# Editing an antibody Fv against a CopG-family protein

The target was an archaeal ribbon-helix-helix protein of the CopG family.

Target sequence: MSKKSVSLRLKEATLDYLTQKAEAENLSLSDVIRRLLAKAIDIDKEEKAIEMYREGKVSLGRASEIADVSIWEMEELLKERGISLQLSAESLKEGLKNIRETWKKK

Starting Fv, numbered sequentially along each chain: VH: QVQLLQSGAELVRPGSSVKISCKASGYTFTSSNMHWVKQRPGQGLEWIGQINPGIGTTHYNGNFRDKATLTADKSSSTAYMHLSSLTSEDSAVYFCARDVPGSLILAYWGQGTLVTVSA VL: DIQMTQSPASLSVSVGETVTITCRASENIRNYLIWYQQKQGKSPQLLVYAASNLVDGVPSRFSGSGSGTQYSLKINSLQSEDFGSYYCQHNLYVPLTFGAGTKLEIK

Binding was never measured; every structure and effect described here came from a structure prediction model.

## Heavy-chain G102I and light-chain V94D

The starting Fv served as the template, the running best against which designs were compared. Its heavy-chain G102, in CDR-H3, made a backbone hydrogen bond to target Y53. Light-chain V94, in CDR-L3, lay against target K57 and bonded to it backbone to backbone. With G102I and V94D, predicted binding moved sharply downward. The design could not be placed reliably on the target. Isoleucine may have restricted a loop that needed glycine's freedom, but either edit could have been responsible.

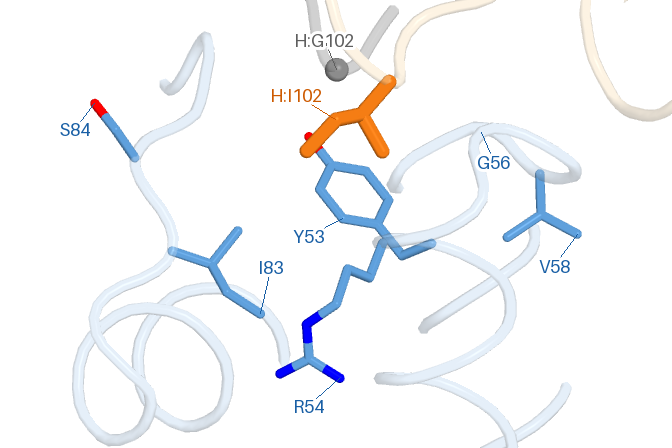
Heavy-chain G102I, overlaid on the template's pose near target Y53, R54 and V58, with the old side chain gray, the new one orange and target residues blue. Dashes in these pictures mark polar contacts in a single prediction; some don't hold up in repeat predictions, and the text doesn't count them.

## Heavy-chain G102E and light-chain Y32S

Heavy-chain G102, the partner of target Y53, became glutamate. Light-chain Y32 in CDR-L1, which covered target S59 and G61 and hydrogen-bonded to the G61 backbone, became serine. Predicted affinity fell steeply. No dependable pose emerged. Glycine leaves an exposed stretch of backbone that a flat ring can cover, and serine was probably too small for that role, though the glutamate may also have hurt.

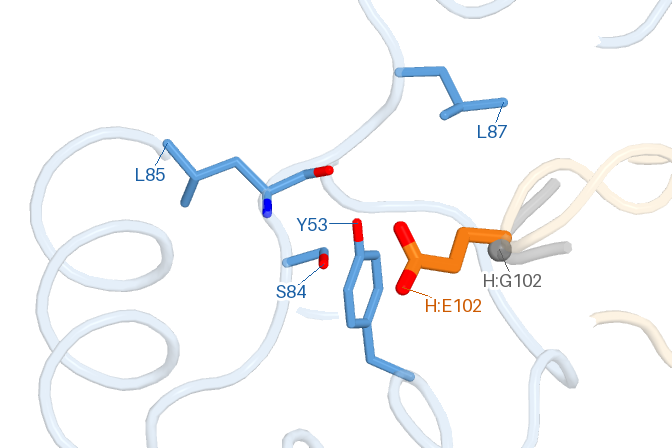
Heavy-chain G102E with target Y53, S84, L85 and L87.

## Heavy-chain A107W and light-chain V94A

Heavy-chain A107, in CDR-H3, only grazed target L96 and I99, while light-chain V94 rested on target K57. Here A107W and V94A greatly lowered modelled binding. The binder's position became uncertain. Tryptophan may have been too large for the available space, or alanine too small to support the lysine.

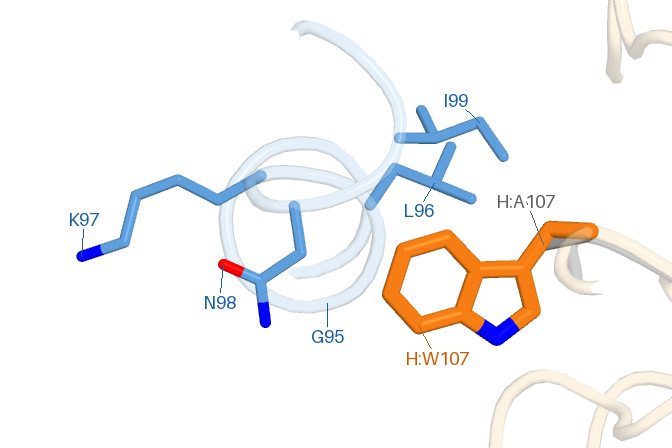
Heavy-chain A107W, overlaid on the template's pose beside target G95, L96 and I99.

## Light-chain Y32V and Y49I

Light-chain Y32 lay over target S59 and G61, and the framework residue Y49 met target L96. Replacing them with valine and isoleucine cut predicted affinity severely. The model found no convincing complex. Both edits exchanged a broad ring for a shorter, branched side chain without a hydroxyl, which suggested that hydrophobicity alone was insufficient at one or both sites.

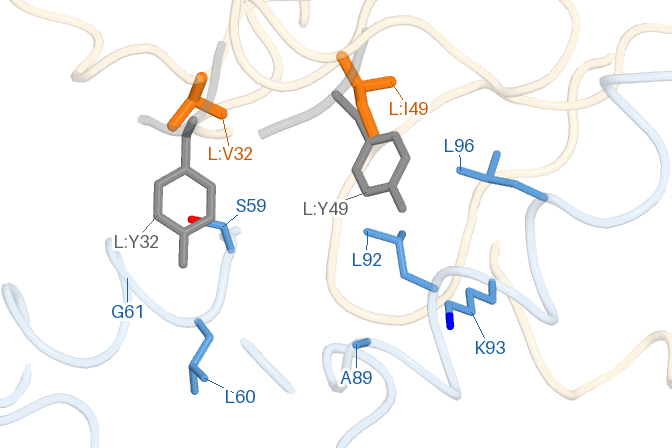
Light-chain Y32V and Y49I with target S59, G61, L92 and L96.

## Heavy-chain V100N and light-chain R30Y

Heavy-chain V100, in CDR-H3, sat against target G95 and L96. Light-chain R30, in CDR-L1, hydrogen-bonded to the backbone of target G61 and formed a salt bridge with target E65. Introduced together, V100N and R30Y were a setback for predicted binding. The resulting pose was too uncertain to read. One edit put a polar amide at a nonpolar contact and the other removed a complementary charge, so either was a plausible cause.

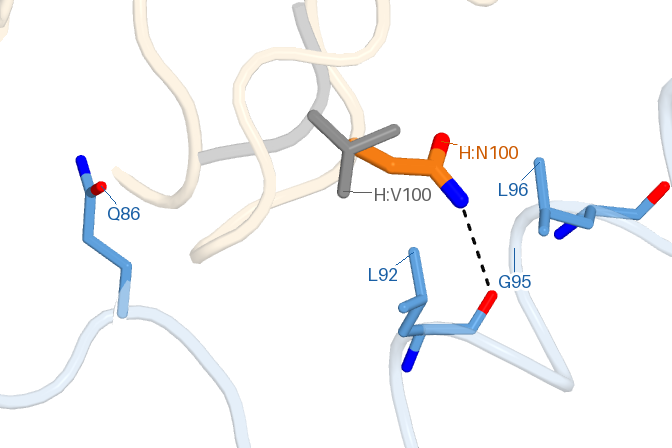
Heavy-chain V100N with target Q86, L92, G95 and L96.

## Light-chain Y32T and L92I

Light-chain Y32 capped target S59 and G61. Light-chain L92, in CDR-L3, touched target R62 and used its backbone to hydrogen-bond with target S59. What Y32T and L92I produced was much weaker computed binding. No trustworthy arrangement remained. Threonine retained a hydroxyl but lacked tyrosine's reach and ring, and isoleucine's branching may have disturbed the backbone pairing.

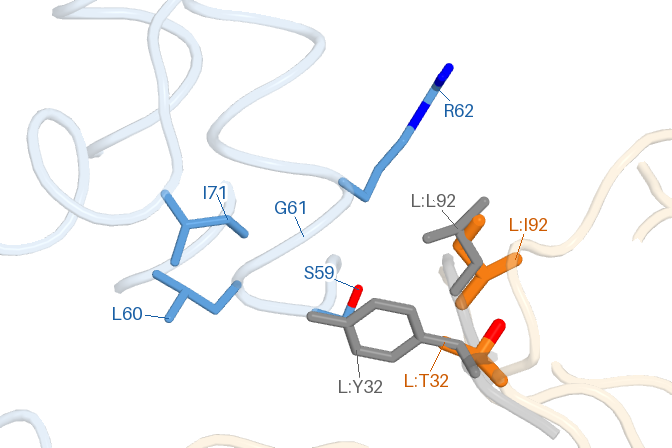
Light-chain L92I and Y32T with target S59, G61 and R62.

## Light-chain V94P

Light-chain V94, which held target K57 through both packing and a backbone hydrogen bond, was changed alone to proline. The direction of predicted binding was strongly downward. The design had no well-defined pose. Proline lacks a backbone NH and constrains the chain, so it probably disrupted the pairing with the target loop. Aspartate and alanine keep that NH, so any harm from those earlier edits would need another explanation, such as lost packing.

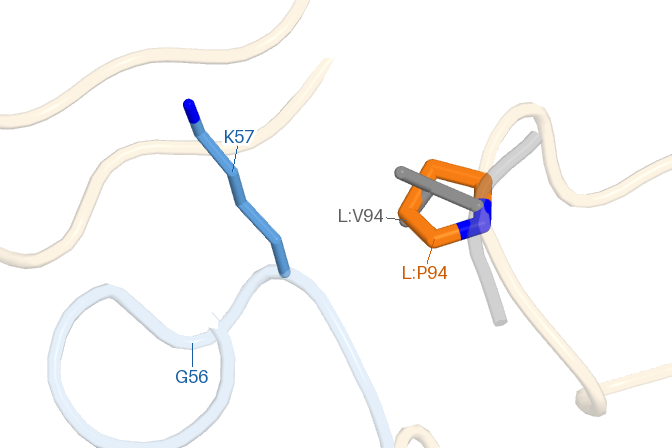
Light-chain V94P with target G56 and K57.

## Heavy-chain I55D and S103R

Heavy-chain I55, in CDR-H2, merely brushed target E55, and heavy-chain S103, in CDR-H3, scarcely reached target L92. Predicted affinity for the I55D and S103R design rose greatly, and it became the template. R103 lay against target L92 and hydrogen-bonded to the backbone of target Q86, L87 and S88, whereas D55 made no persistent contact. Heavy-chain Q1 and Y108 also gained contacts around target L96 to N98, while light-chain P59 left target W103.

Arginine combines a long nonpolar stem with a tip that can donate to several carbonyls. That made it the likelier source of the gain, although neither edit was tested alone.

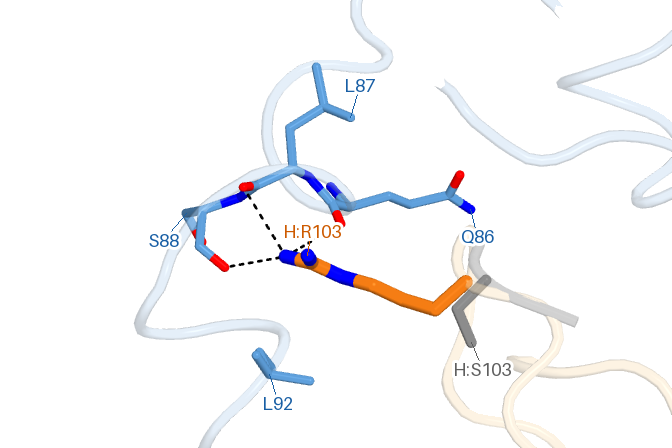
Heavy-chain S103R with target Q86, L87, S88 and L92.

## Heavy-chain R103W and light-chain L92Q

Heavy-chain R103 bound the target backbone from Q86 to S88, and light-chain L92 engaged target S59 and R62. Here R103W and L92Q lowered expected binding drastically. The model could no longer settle on a pose. Tryptophan offered bulk without arginine's flexible array of hydrogen-bond donors, a likely liability, though glutamine's share was unknown.

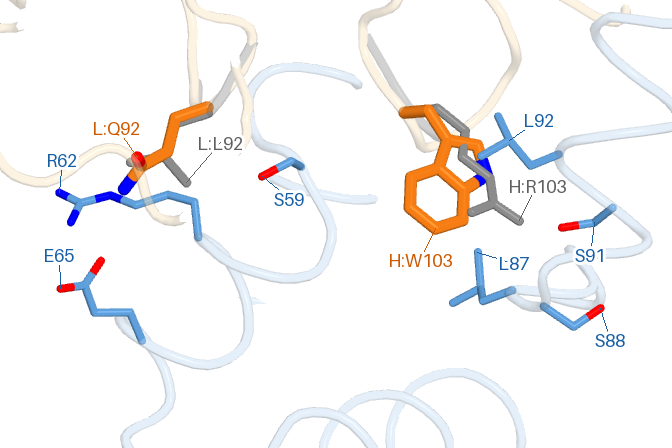
Heavy-chain R103W and light-chain L92Q with target S59, R62, S88 and L92.

## Heavy-chain R103N and L104M

Heavy-chain R103 reached target Q86 to S88 and L92, while its neighbor L104 leaned on target V58. The effect of R103N and L104M was to reduce predicted affinity. N103 still touched target L92 but lost the hydrogen bonds, and M104 spanned target V58 and S59. Heavy-chain N33 and P101 picked up target Q86, G102 switched from target Y53 to L60, and Y108 lost target L96. Asparagine was probably too short to replace arginine, and the new contacts apparently did not compensate.

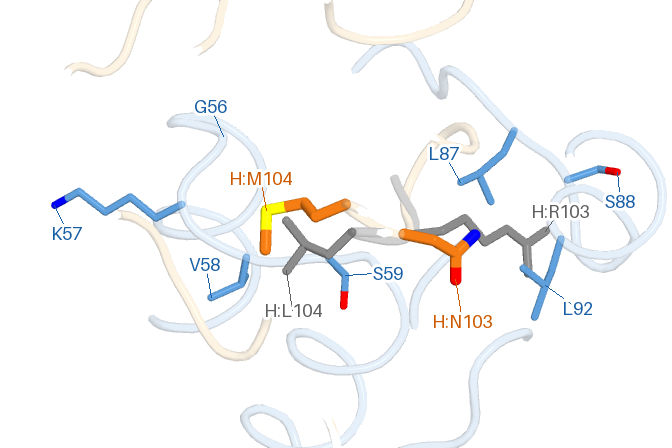
Heavy-chain R103N and L104M with target V58, S59, S88 and L92.

## Heavy-chain A107F

Heavy-chain A107 sat at the very edge of contact with target G95, L96 and I99. Introduced alone, A107F was an improvement for predicted binding and was carried into the template. The ring nestled against target L92, G95, L96 and I99. Heavy-chain V100 shifted from target G95 and L96 to S91, R98 gained a salt bridge with target E94, and P101 bonded to target S88, while Q1 lost target N98.

Phenylalanine appeared to fill a hollow that glycine left among the helix's nonpolar side chains. The earlier tryptophan design, with its different template and accompanying edit, did not establish a size limit.

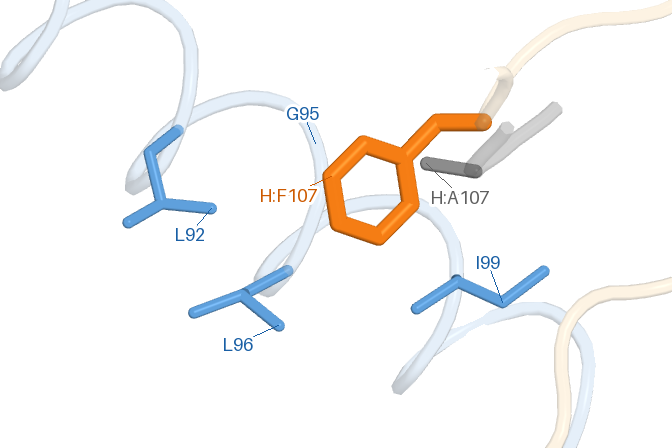
Heavy-chain A107F with target L92, G95, L96 and I99.

## Light-chain V55L and L92Y

Light-chain V55, in CDR-L2, touched target I99, and light-chain L92 contacted target S59 and R62. What V55L and L92Y produced was essentially unaltered predicted binding, and the template stayed. L55 extended to target L96. Y92 kept the bonds to target S59, spread across target G61, R62 and E65, and hydrogen-bonded to E65. Meanwhile, light-chain R30 traded its salt bridge with E65 for a hydrogen bond to target S64. Gains and losses may have cancelled.

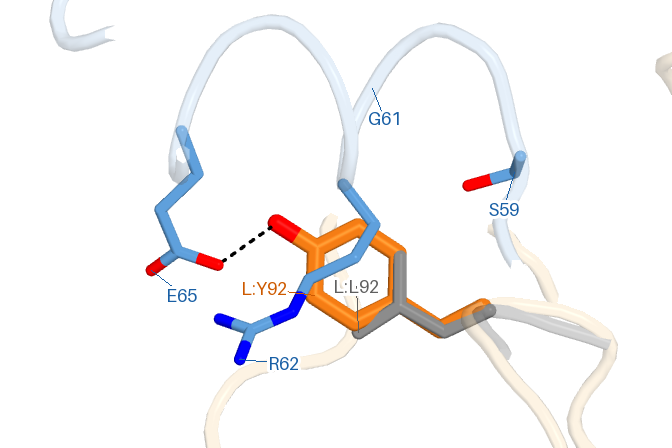
Light-chain L92Y with target S59, G61, R62 and E65.

## Light-chain V55L

Light-chain V55, beside target I99, became leucine with no accompanying edit. Predicted binding moved downward. L55 touched both target L96 and I99, so the contacts did not explain the loss. The result did imply that L92Y had offset a cost of leucine in the previous design.

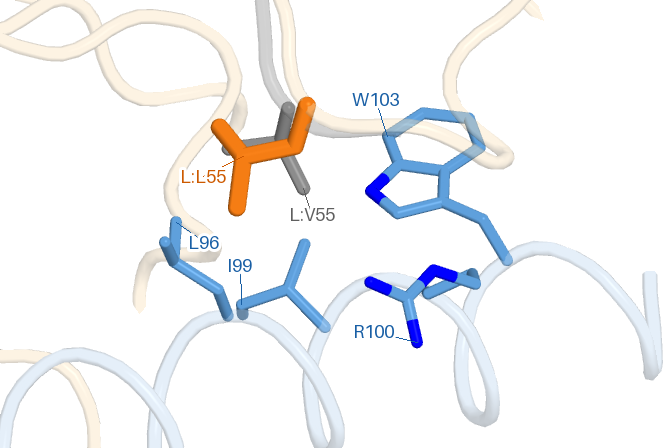
Light-chain V55L with target L96, I99, R100 and W103.

## Light-chain Y93F

Light-chain Y93, in CDR-L3, rested against target V58 and R62. Predicted affinity for the Y93F design stayed about the same, and the edit was not retained. Phenylalanine preserved both contacts, suggesting that the ring did the work and the hydroxyl was dispensable.

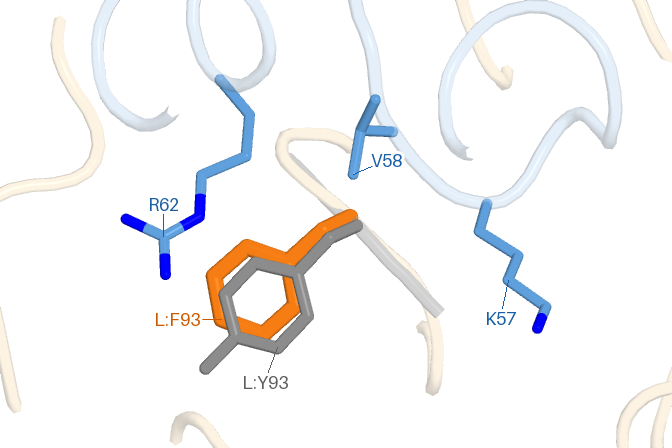
Light-chain Y93F with target K57, V58 and R62.

## Light-chain V55P and L92Y

Light-chain V55 met target I99, while light-chain L92 met target S59 and R62. Here V55P and L92Y raised modelled binding, and both entered the template. P55 touched target L96 and I99. Y92 again kept the S59 bonds, covered target G61, R62 and E65, and bonded to E65, against which light-chain R30 no longer packed.

This design differed from the V55L and L92Y design only at light-chain position 55, so proline was favored over leucine there. Both reached the same target residues, and proline's compactness or rigidity may have made the difference. Its advantage over valine was not isolated.

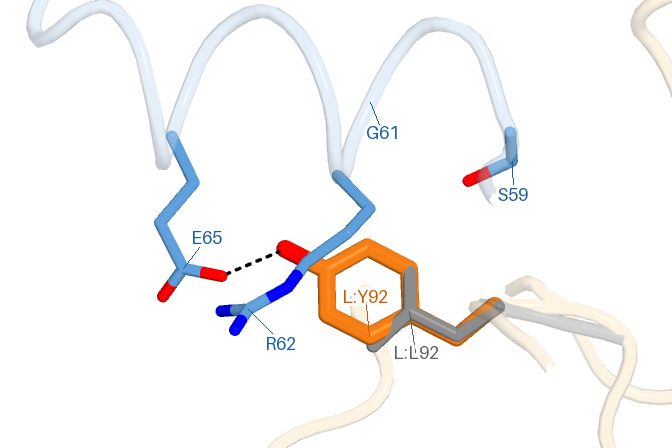
Light-chain L92Y, in the design containing V55P, with target S59, G61, R62 and E65.

## Heavy-chain R103E and light-chain R30F

In this template, heavy-chain R103 hydrogen-bonded to target S88 and touched target L92, while light-chain R30 bonded to target S64 and the G61 backbone. R103E and R30F lowered predicted affinity by a wide margin. Neither new residue maintained contact with the target. Heavy-chain F107 also lost target L92 and L96, and N33 lost target E55. Removing both sets of hydrogen-bond donors seemingly loosened the wider interface, though the costs could not be separated.

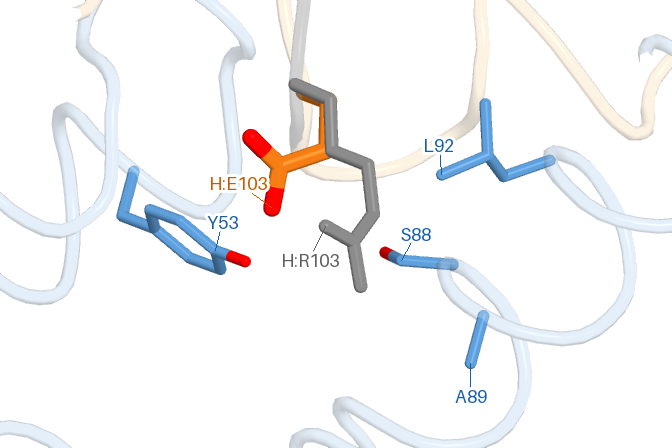
Heavy-chain R103E with target Y53, S88, A89 and L92.

## Heavy-chain V100I and light-chain Y92S

Heavy-chain V100 lay against target S91 and L92, and light-chain Y92 engaged target S59, G61, R62 and E65. Together, V100I and Y92S were a setback for computed binding. I100 kept valine's contacts, while S92 retained only the backbone-mediated bonds to target S59. Heavy-chain Y108 gained a bond to target G95, and light-chain R30 returned to target E65. Losing the tyrosine side chain was the more evident explanation, although isoleucine was not tested separately.

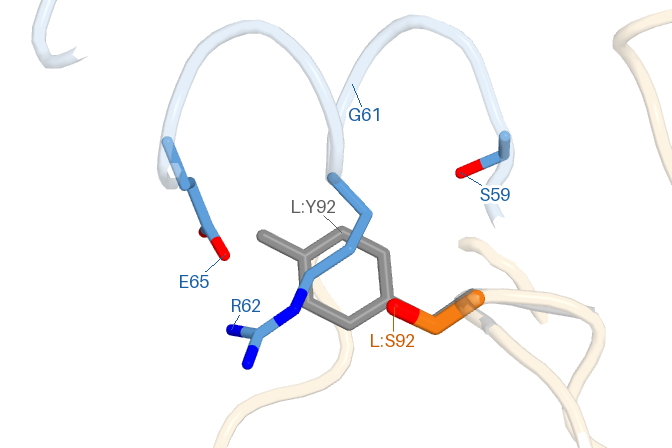
Light-chain Y92S with target S59, G61, R62 and E65.

## The final design

The best design carried heavy-chain I55D, S103R and A107F with light-chain V55P and L92Y. It was predicted to bind far better than the starting Fv, with a confidently modelled interface.

Final sequence: VH: QVQLLQSGAELVRPGSSVKISCKASGYTFTSSNMHWVKQRPGQGLEWIGQINPGDGTTHYNGNFRDKATLTADKSSSTAYMHLSSLTSEDSAVYFCARDVPGRLILFYWGQGTLVTVSA VL: DIQMTQSPASLSVSVGETVTITCRASENIRNYLIWYQQKQGKSPQLLVYAASNLPDGVPSRFSGSGSGTQYSLKINSLQSEDFGSYYCQHNYYVPLTFGAGTKLEIK

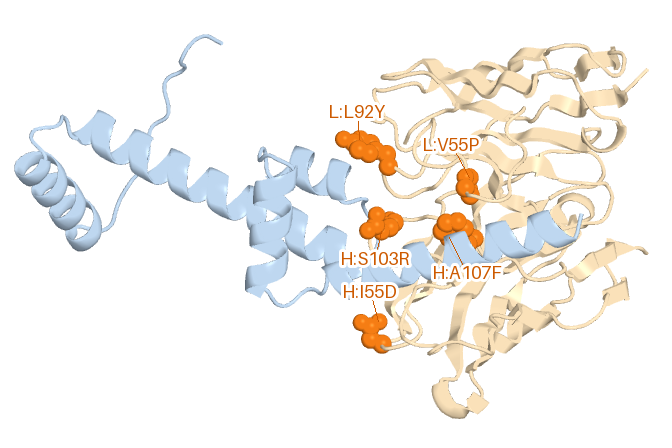
The final complex, with the target pale blue, the binder pale orange and side chains that differ from the start as orange spheres.

## What the target wanted from a binder

Along target K57 to E65, the predictions favored backbone pairing supported by aromatic rings. Light-chain V94 and Y92 paired with target K57 and S59, light-chain Y32 covered target G61, and either tyrosine or phenylalanine served at light-chain position 93. Light-chain R30 and the Y92 hydroxyl supplied hydrogen bonds around target S64 and E65.

Along the helical surface from target S88 to W103, they favored a long hydrogen-bond donor at heavy-chain position 103 and close nonpolar packing beyond it. Heavy-chain F107 fitted among target L92, G95, L96 and I99, supported by heavy-chain V100 and light-chain Y49 and P55. Light-chain framework residues surrounded target W103.

The clearest edits to avoid were light-chain V94P and V55L, each predicted to weaken binding on its own. Replacing heavy-chain G102 or R103, or light-chain R30 or Y32, was also disfavored, though that evidence came only from paired edits.